Mutations in an antibody Fv against a DUF3037 protein

The target is a DUF3037 domain-containing protein from Bacteroidota.

Target sequence: MPEKTLYEYAVVRLVPRVEREEFINVGVALYCRKNRFANVLFHIDETRAHLLCPDVDLEMIRKHLESFVKICVGDKDGGKLATLDLTERFRWLTANRSTVIQCSPVHPGLCNDPAVTLQLLFEKLVL

Starting Fv: VH: QVQLQESGPGLVKPSETLSLTCTVSGFSVIGNFWHWVRQAPGKGLEWLGVIYSKVNTYYNTPFTSRLTISVDTSKNQFSLKLSSVTAADTAVYYCARNRLLHTSHWGQGTLVTVSS VL: EIVLTQSPDFQSVTPKEKVTITCRASQSVDSGLHWYQQKPDQSPKLLIKHASTLASGIPSRFSGSGSGTDFTLTINSLEAEDAATYYCQQLYTSRATFGQGTKLEIK

The predicted pose of the binder on its target:
Amino acid sequence: MPEKTLYEYAVVRLVPRVEREEFINVGVALYCRKNRFANVLFHIDETRAHLLCPDVDLEMIRKHLESFVKICVGDKDGGKLATLDLTERFRWLTANRSTVIQCSPVHPGLCNDPAVTLQLLFEKLVL
Amino acid sequence: QVQLQESGPGLVKPSETLSLTCTVSGFSVIGNFWHWVRQAPGKGLEWLGVIYSKVNTYYNTPFTSRLTISVDTSKNQFSLKLSSVTAADTAVYYCARNRLLHTSHWGQGTLVTVSS
Amino acid sequence: EIVLTQSPDFQSVTPKEKVTITCRASQSVDSGLHWYQQKPDQSPKLLIKHASTLASGIPSRFSGSGSGTDFTLTINSLEAEDAATYYCQQLYTSRATFGQGTKLEIK
């Protein structure tokens, strides 16, 4: 196997009512500088989301998460933020915010394959 | 509900490029792993490659010089292009969605024949 | 590259019997091994994920076991509808691999 490389990840959280600070995990974002990898997976458990906030607009939330992905991968449809350098995009996305989509603190680790690591973390932490 | 549907020409001439599109409904192409798998008549499943969120691709080694997988987010589609085809590339082609380290959804498959 | 070798290639079986199919990986894939069923002219269908977890909607007569390099798919009390080709798959790496397949026919 190739040598392990340093990665950083954050859990993406849905906070339907920001003032209550209640959340569910809806995604994982992972960044690996050496591999020039930055990507995110997300999934919304609709039952848990509605239990937290019966009136939550899941379609609006999905659009926000899609924007999050576009910025993360540098998609041209992600606007100005998507034009930033890979590292700057990840730092911007994982910065502390008082919005309905928030991230956990960033956690470091070592991996052989960042795409596989992202999937394993997503299964463990979101599903 | 998630549905995957392959489309493209059923007949391709040798040395030309095979081009297929998978239309996705029920999920966004962003945030998923999208695979192409093929099966020659009477043979087993052969993985071709995967694209993850538009920019990250992994191809099966024999195909790295001929294969391109891409995503069109505006149409919610992902595509396969296989250049310089021969009769050995005749197969049923499946698009597929991986849900975290296993293949959860398959298209119905489309036969592509490479013949003069 | 990770090679998956299935055994047997073909088996003719009687209804109600227990059937065992094996998959051997050329290197460890931990629990990253999955099983699919494919009937003629149909797309593959997921049976078992992560070596041993039954996929949604799959009858309990199907089970999976193993980790590392040696994996087994078991069908307890085979039914006529189980005639199909079965494939193992690893996604332990981003470059997936399938076994060569095991065809089951009903006597």

The site spans a target strand from Phe37 to His43, helical stretches from Glu66 to Val73 and Ala115 to Glu123, and nearby loops. Numbering runs sequentially along each chain, without an antibody scheme. All structures and changes in binding here are computed, not measured. Each step mutates the baseline, the best design so far.

1. For the heavy-chain S53T variant, the predicted strength of binding grows. Ser53 in CDR-H2 hydrogen-bonds to target Asn39. Threonine keeps that bond and also rests against target Val73. Its extra methyl group probably helps by adding nonpolar contact without giving up the hydroxyl. S53T joins the baseline.

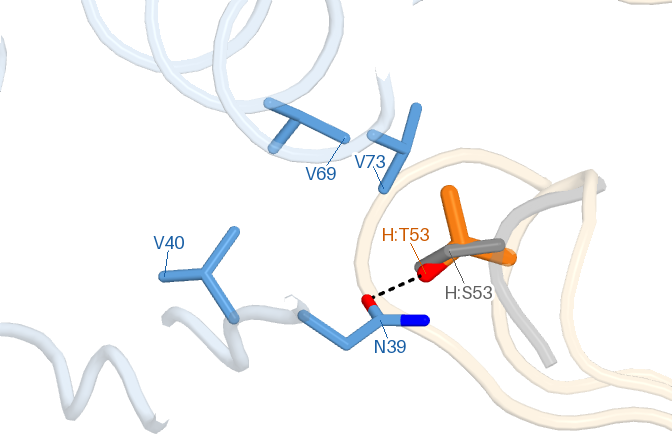
Heavy-chain S53T, with the old side chain in gray, the new one in orange, and target Asn39, Val40, Val69 and Val73 in blue. Dashes in these pictures mark polar contacts in a single prediction; some don't hold up in repeat predictions, and the text doesn't count them.

2. The binder bearing heavy-chain Y52Q underperforms the baseline in predicted binding. Tyr52 in CDR-H2 bonds to target Asn39 through its backbone and lies against target Ala115. Glutamine keeps the bond but loses Ala115. New contacts elsewhere, including a salt bridge from heavy-chain Lys54 to target Asp77, do not compensate. The aromatic ring may supply a shape that a flexible amide cannot. Tyr52 stays.

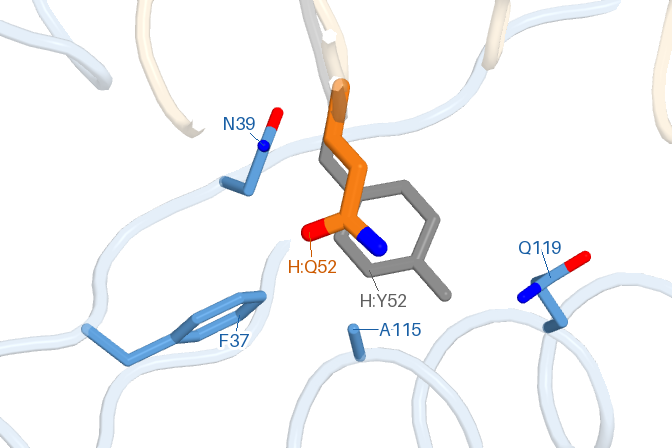
Heavy-chain Y52Q beside target Phe37, Asn39, Ala115 and Gln119.

3. Here's what heavy-chain N56V does to this binder: it lowers predicted affinity. Asn56 in CDR-H2 sits against target Phe37 and hydrogen-bonds to target Asn39. Valine still meets the ring but has no polar group for the bond, suggesting that nonpolar contact alone is a poor substitute for the amide. Asn56 stays.

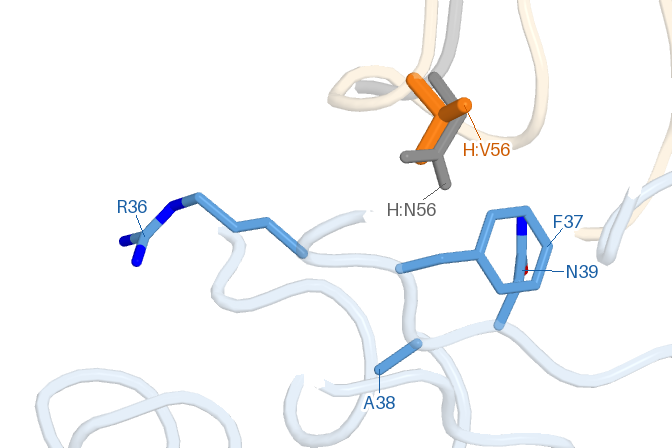
Heavy-chain N56V with target Arg36, Phe37, Ala38 and Asn39.

4. For the heavy-chain R99V variant, computed binding strengthens. Arg99 in CDR-H3 hydrogen-bonds to the backbone of target Phe42 and contacts target Phe122, whereas valine has no lasting contact with the target. Elsewhere, heavy-chain Phe33 reaches target Leu118, heavy-chain Thr53 bonds to the target Val40 backbone, and heavy-chain Leu101 meets Phe122, while its neighbor Leu100 loses its packing. The benefit seems indirect: removing a long, charged side chain may let the interface settle differently. R99V is carried forward.

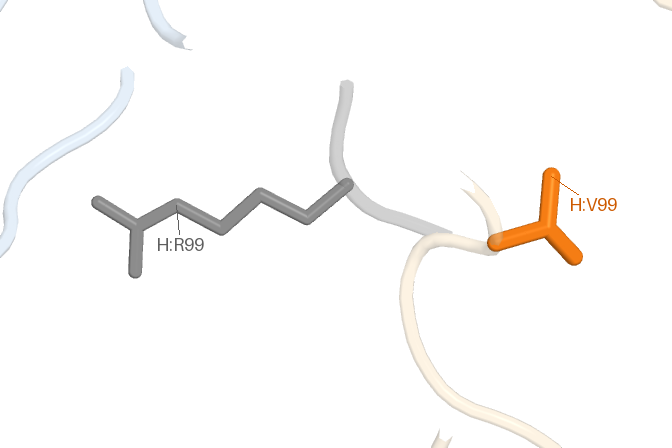
Heavy-chain R99V, with the old binder overlaid on the new pose and no target residue near enough to draw.

5. The binder bearing heavy-chain L100I is predicted to perform about like the baseline. Leu100 in CDR-H3 only grazes the target, while isoleucine packs against target Phe122, Glu123 and Leu127. Other contacts also form, but those gained in step 4 disappear, so gains and losses may roughly cancel. The baseline keeps Leu100.

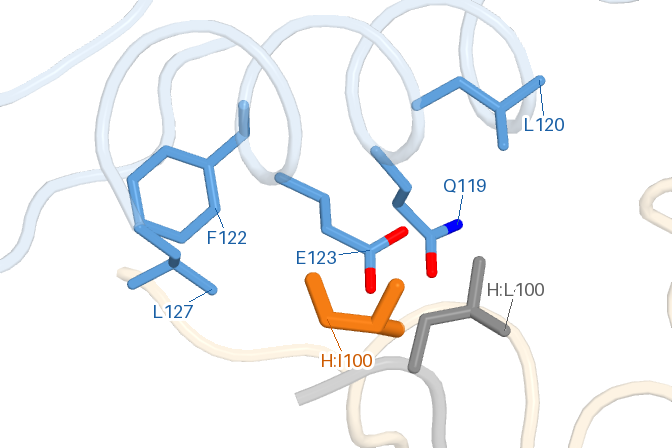
Heavy-chain L100I with target Gln119, Leu120, Phe122, Glu123 and Leu127.

6. Light-chain T93H lowers this binder's modelled affinity. At this CDR-L3 position, threonine and histidine alike merely brush target Asp113 and Val116, so the local contacts do not explain the result. The heavy chain loses contact with target Leu118 and Val40 and gains a bond to target Gln119, but the same shifts accompany a neutral outcome in step 5. Thr93 stays.

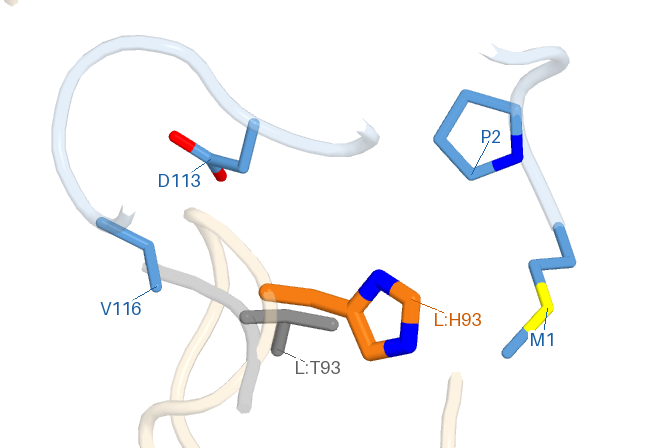
Light-chain T93H with target Met1, Pro2, Asp113 and Val116.

7. For the heavy-chain L101R variant, the predicted strength of binding shrinks sharply. Leu101 in CDR-H3 lies against target Phe122 and Leu127. Arginine instead runs along target Gln119 and Leu120 and forms a salt bridge with target Glu123. Meanwhile, light-chain Lys49 loses its salt bridge to that glutamate, and light-chain His50 loses its hydrogen bond and packing there. The new charge appears to displace existing partners while sacrificing a hydrophobic fit. Leu101 is retained.

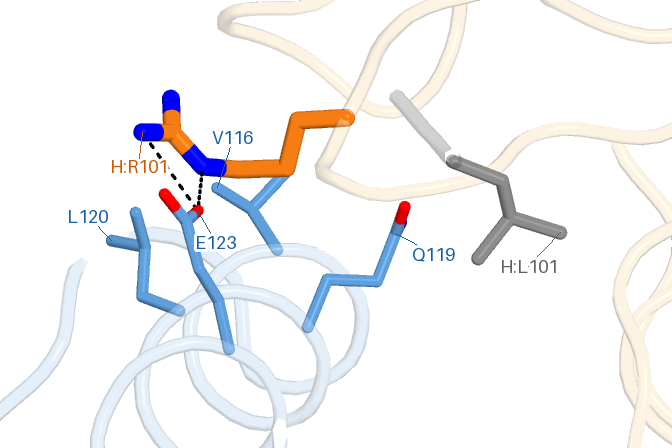
Heavy-chain L101R, with the old binder overlaid on the new pose, beside target Val116, Gln119, Leu120 and Glu123.

8. The binder bearing heavy-chain I30V falls short of the baseline in computed binding. Both side chains contact target Val69 from CDR-H1, but the variant loses the heavy-chain contacts with target Leu118 and Val40. Valine is one carbon smaller and may fill the space against the helix less well, although the local contacts do not establish this. Ile30 stays.

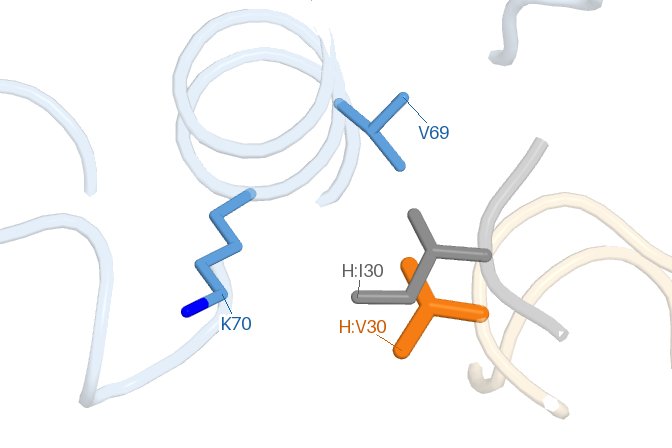
Heavy-chain I30V beside target Val69 and Lys70.

9. Here's what heavy-chain N98T does: it greatly lowers predicted affinity. Asn98 in CDR-H3 makes only glancing contact with target Leu41, as threonine does with target Gln119. Nearby, heavy-chain Leu101 leaves target Phe122 and Leu127 for Leu120, and the bond to the target Val40 backbone is lost. A side chain that branches close to the backbone may reshape CDR-H3. Asn98 is kept.

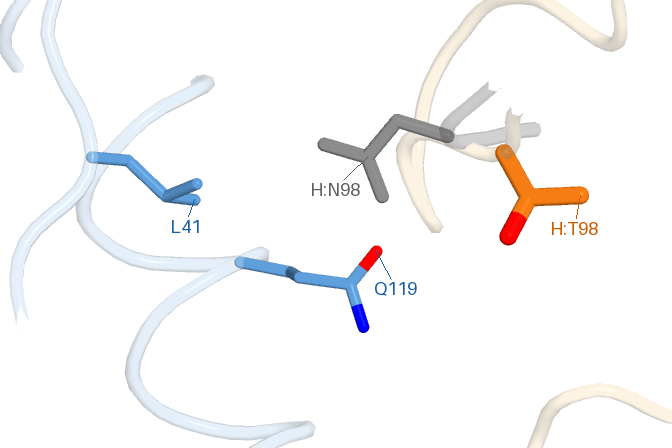
Heavy-chain N98T with target Leu41 and Gln119.

10. For the heavy-chain N56D variant, modelled binding weakens. Like asparagine, aspartate contacts target Phe37 and hydrogen-bonds to target Asn39; only the packing of light-chain His50 against target Glu123 disappears. The contacts explain little. A carboxylate costs more to remove from water and cannot donate a hydrogen bond, either of which could favor the neutral amide. Asn56 remains.

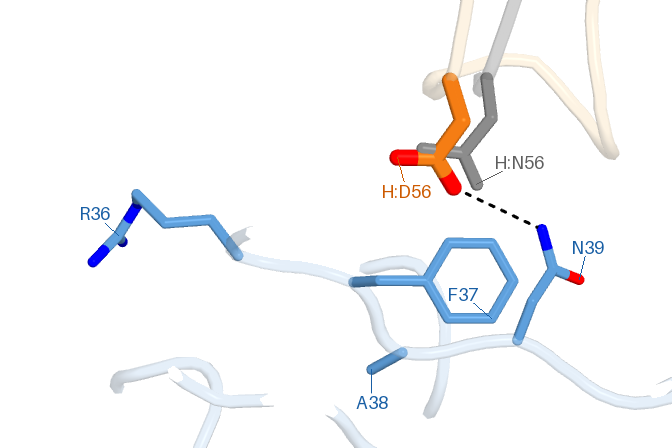
Heavy-chain N56D with target Arg36, Phe37, Ala38 and Asn39.

11. The binder bearing heavy-chain F33I far outperforms the baseline in predicted binding. Phe33 in CDR-H1 contacts target Leu41, Leu118 and Gln119, and isoleucine keeps all but Leu118. Heavy-chain Ile30 now reaches target Lys70, heavy-chain Thr53 regains target Val73, and heavy-chain Asn98 bonds to Gln119, although heavy-chain Leu101 leaves target Phe122. A smaller hydrophobic side chain may let the surrounding loops seat more closely. F33I enters the baseline.

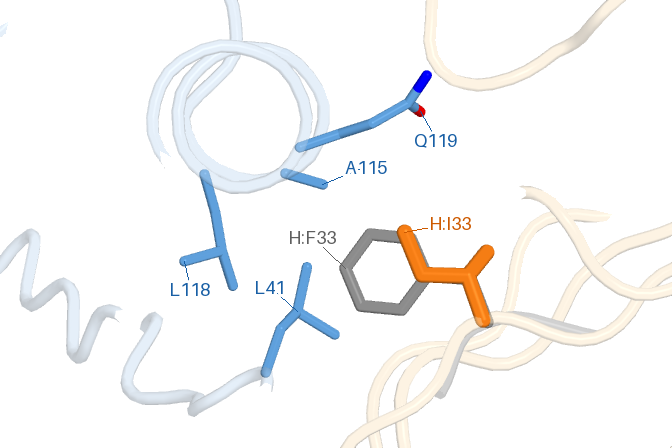
Heavy-chain F33I among target Leu41, Ala115, Leu118 and Gln119.

12. On this baseline, heavy-chain Y52Q lowers computed affinity by a wide margin. Glutamine preserves both the backbone bond to target Asn39 and the contact with target Ala115, while heavy-chain Thr53 loses target Val73. Losing Ala115, as in step 2, therefore cannot account for both results. The ring's bulk and rigidity may instead help position CDR-H2. Tyr52 stays.

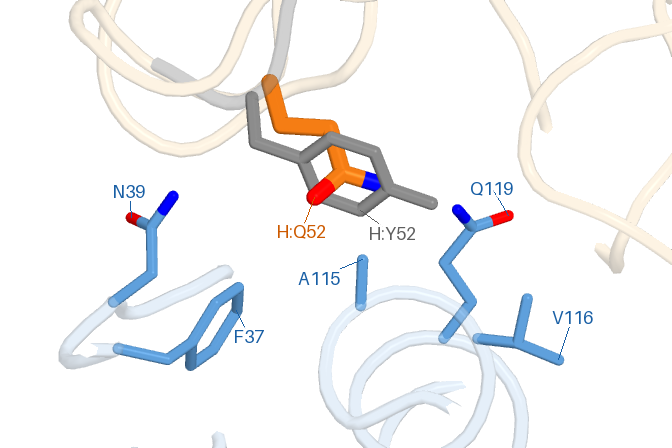
Heavy-chain Y52Q with target Phe37, Asn39, Ala115, Val116 and Gln119.

13. For the light-chain S94T variant, the predicted strength of binding persists at about the same level. Ser94 in CDR-L3 bonds to target Asp113 through both backbone and side chain, whereas threonine only skims that area. Heavy-chain Leu100 and Leu101 gain contacts with target Gln119 and Phe122, respectively, which may offset the lost bonds. The baseline keeps Ser94.

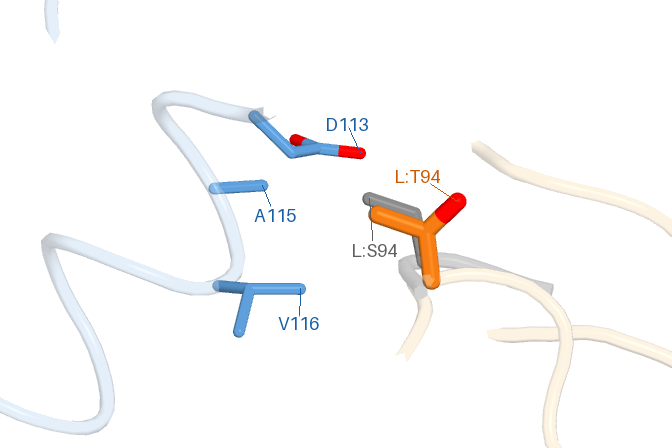
Light-chain S94T beside target Asp113, Ala115 and Val116.

14. The binder bearing heavy-chain G31P is predicted to underperform the baseline. Gly31 in CDR-H1 forms a backbone-to-backbone hydrogen bond with target Phe42. Proline, which lacks a backbone NH and restricts the loop, replaces this with packing against target Phe42 and Val69. Heavy-chain Ser28 and Ile30 lose target Glu66, and Ile30 also loses target Lys70. These losses probably outweigh the new contacts here and in CDR-H3. Gly31 stays.

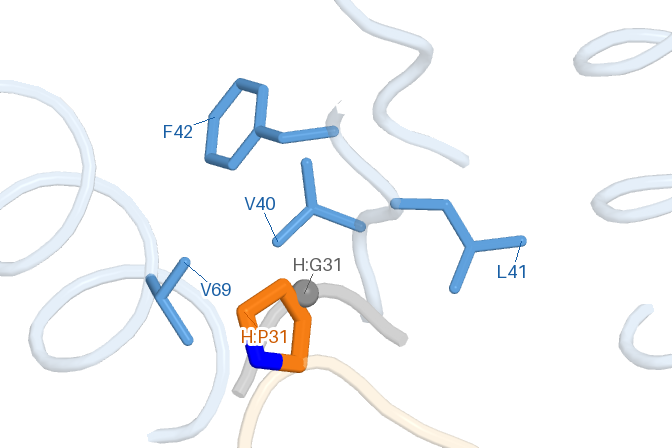
Heavy-chain G31P with target Val40, Leu41, Phe42 and Val69.

15. Here's what heavy-chain N56W does to this binder: it sharply lowers expected affinity. Tryptophan keeps asparagine's contact with target Phe37 and adds target Arg36, but gives up the bond to target Asn39. Among other shifts, heavy-chain Tyr58 loses target Ala115 and light-chain His50 loses its bond to target Glu123. Together with valine and aspartate, this suggests that the position suits a small, neutral, hydrogen-bonding side chain. Asn56 is retained.

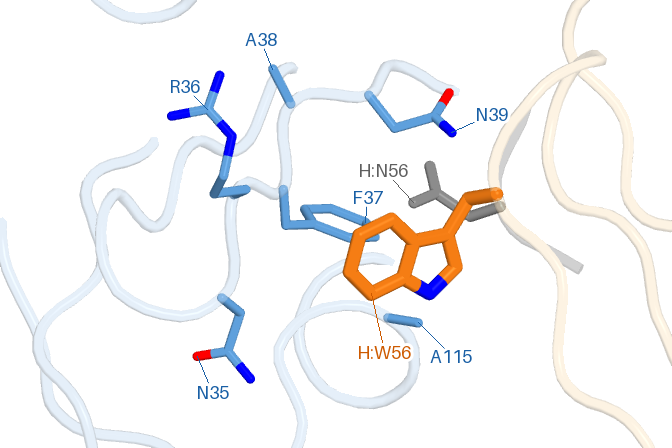
Heavy-chain N56W with target Asn35 through Asn39 and Ala115.

The best design overall carries heavy-chain F33I/S53T/R99V and an unchanged light chain. It is predicted to bind far better than the start, and its interface is modelled with confidence.

Final Fv: VH: QVQLQESGPGLVKPSETLSLTCTVSGFSVIGNIWHWVRQAPGKGLEWLGVIYTKVNTYYNTPFTSRLTISVDTSKNQFSLKLSSVTAADTAVYYCARNVLLHTSHWGQGTLVTVSS VL: EIVLTQSPDFQSVTPKEKVTITCRASQSVDSGLHWYQQKPDQSPKLLIKHASTLASGIPSRFSGSGSGTDFTLTINSLEAEDAATYYCQQLYTSRATFGQGTKLEIK

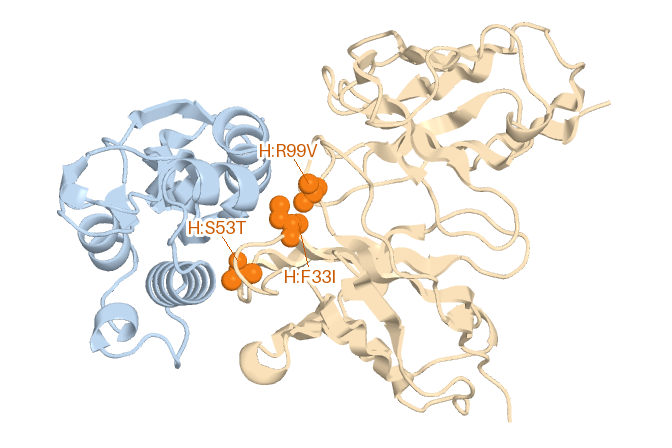
The final complex, with the target in pale blue, the binder in pale orange and the heavy-chain F33I/S53T/R99V side chains as orange spheres.

The predictions favor an interface carried mainly by the heavy chain, pairing hydrogen bonds to the target strand with compact nonpolar packing on the helices. In CDR-H2, they favor aromatic Tyr52, Thr53 and the neutral amide of Asn56, all gathered around target Asn39. In CDR-H1, they favor Ile30 against target Val69, Gly31 with its backbone bonded to target Phe42, and isoleucine over phenylalanine at position 33, beside target Leu41 and Gln119. In CDR-H3, they favor Asn98 near target Gln119, valine over arginine at position 99, and hydrophobic Leu101 against target Leu127, leaving target Glu123 free to bond with light-chain His50.

Heavy-chain position 100 and light-chain position 94 tolerate the conservative mutations tried. The predictions disfavor histidine at light-chain position 93 and, in the heavy chain, a shorter side chain at 30, proline at 31, glutamine at 52, a nonpolar, acidic or bulky residue at 56, threonine at 98 and arginine at 101. Added contacts at a mutated residue do not reliably improve predicted binding, so each mutation is best judged by how the whole interface responds.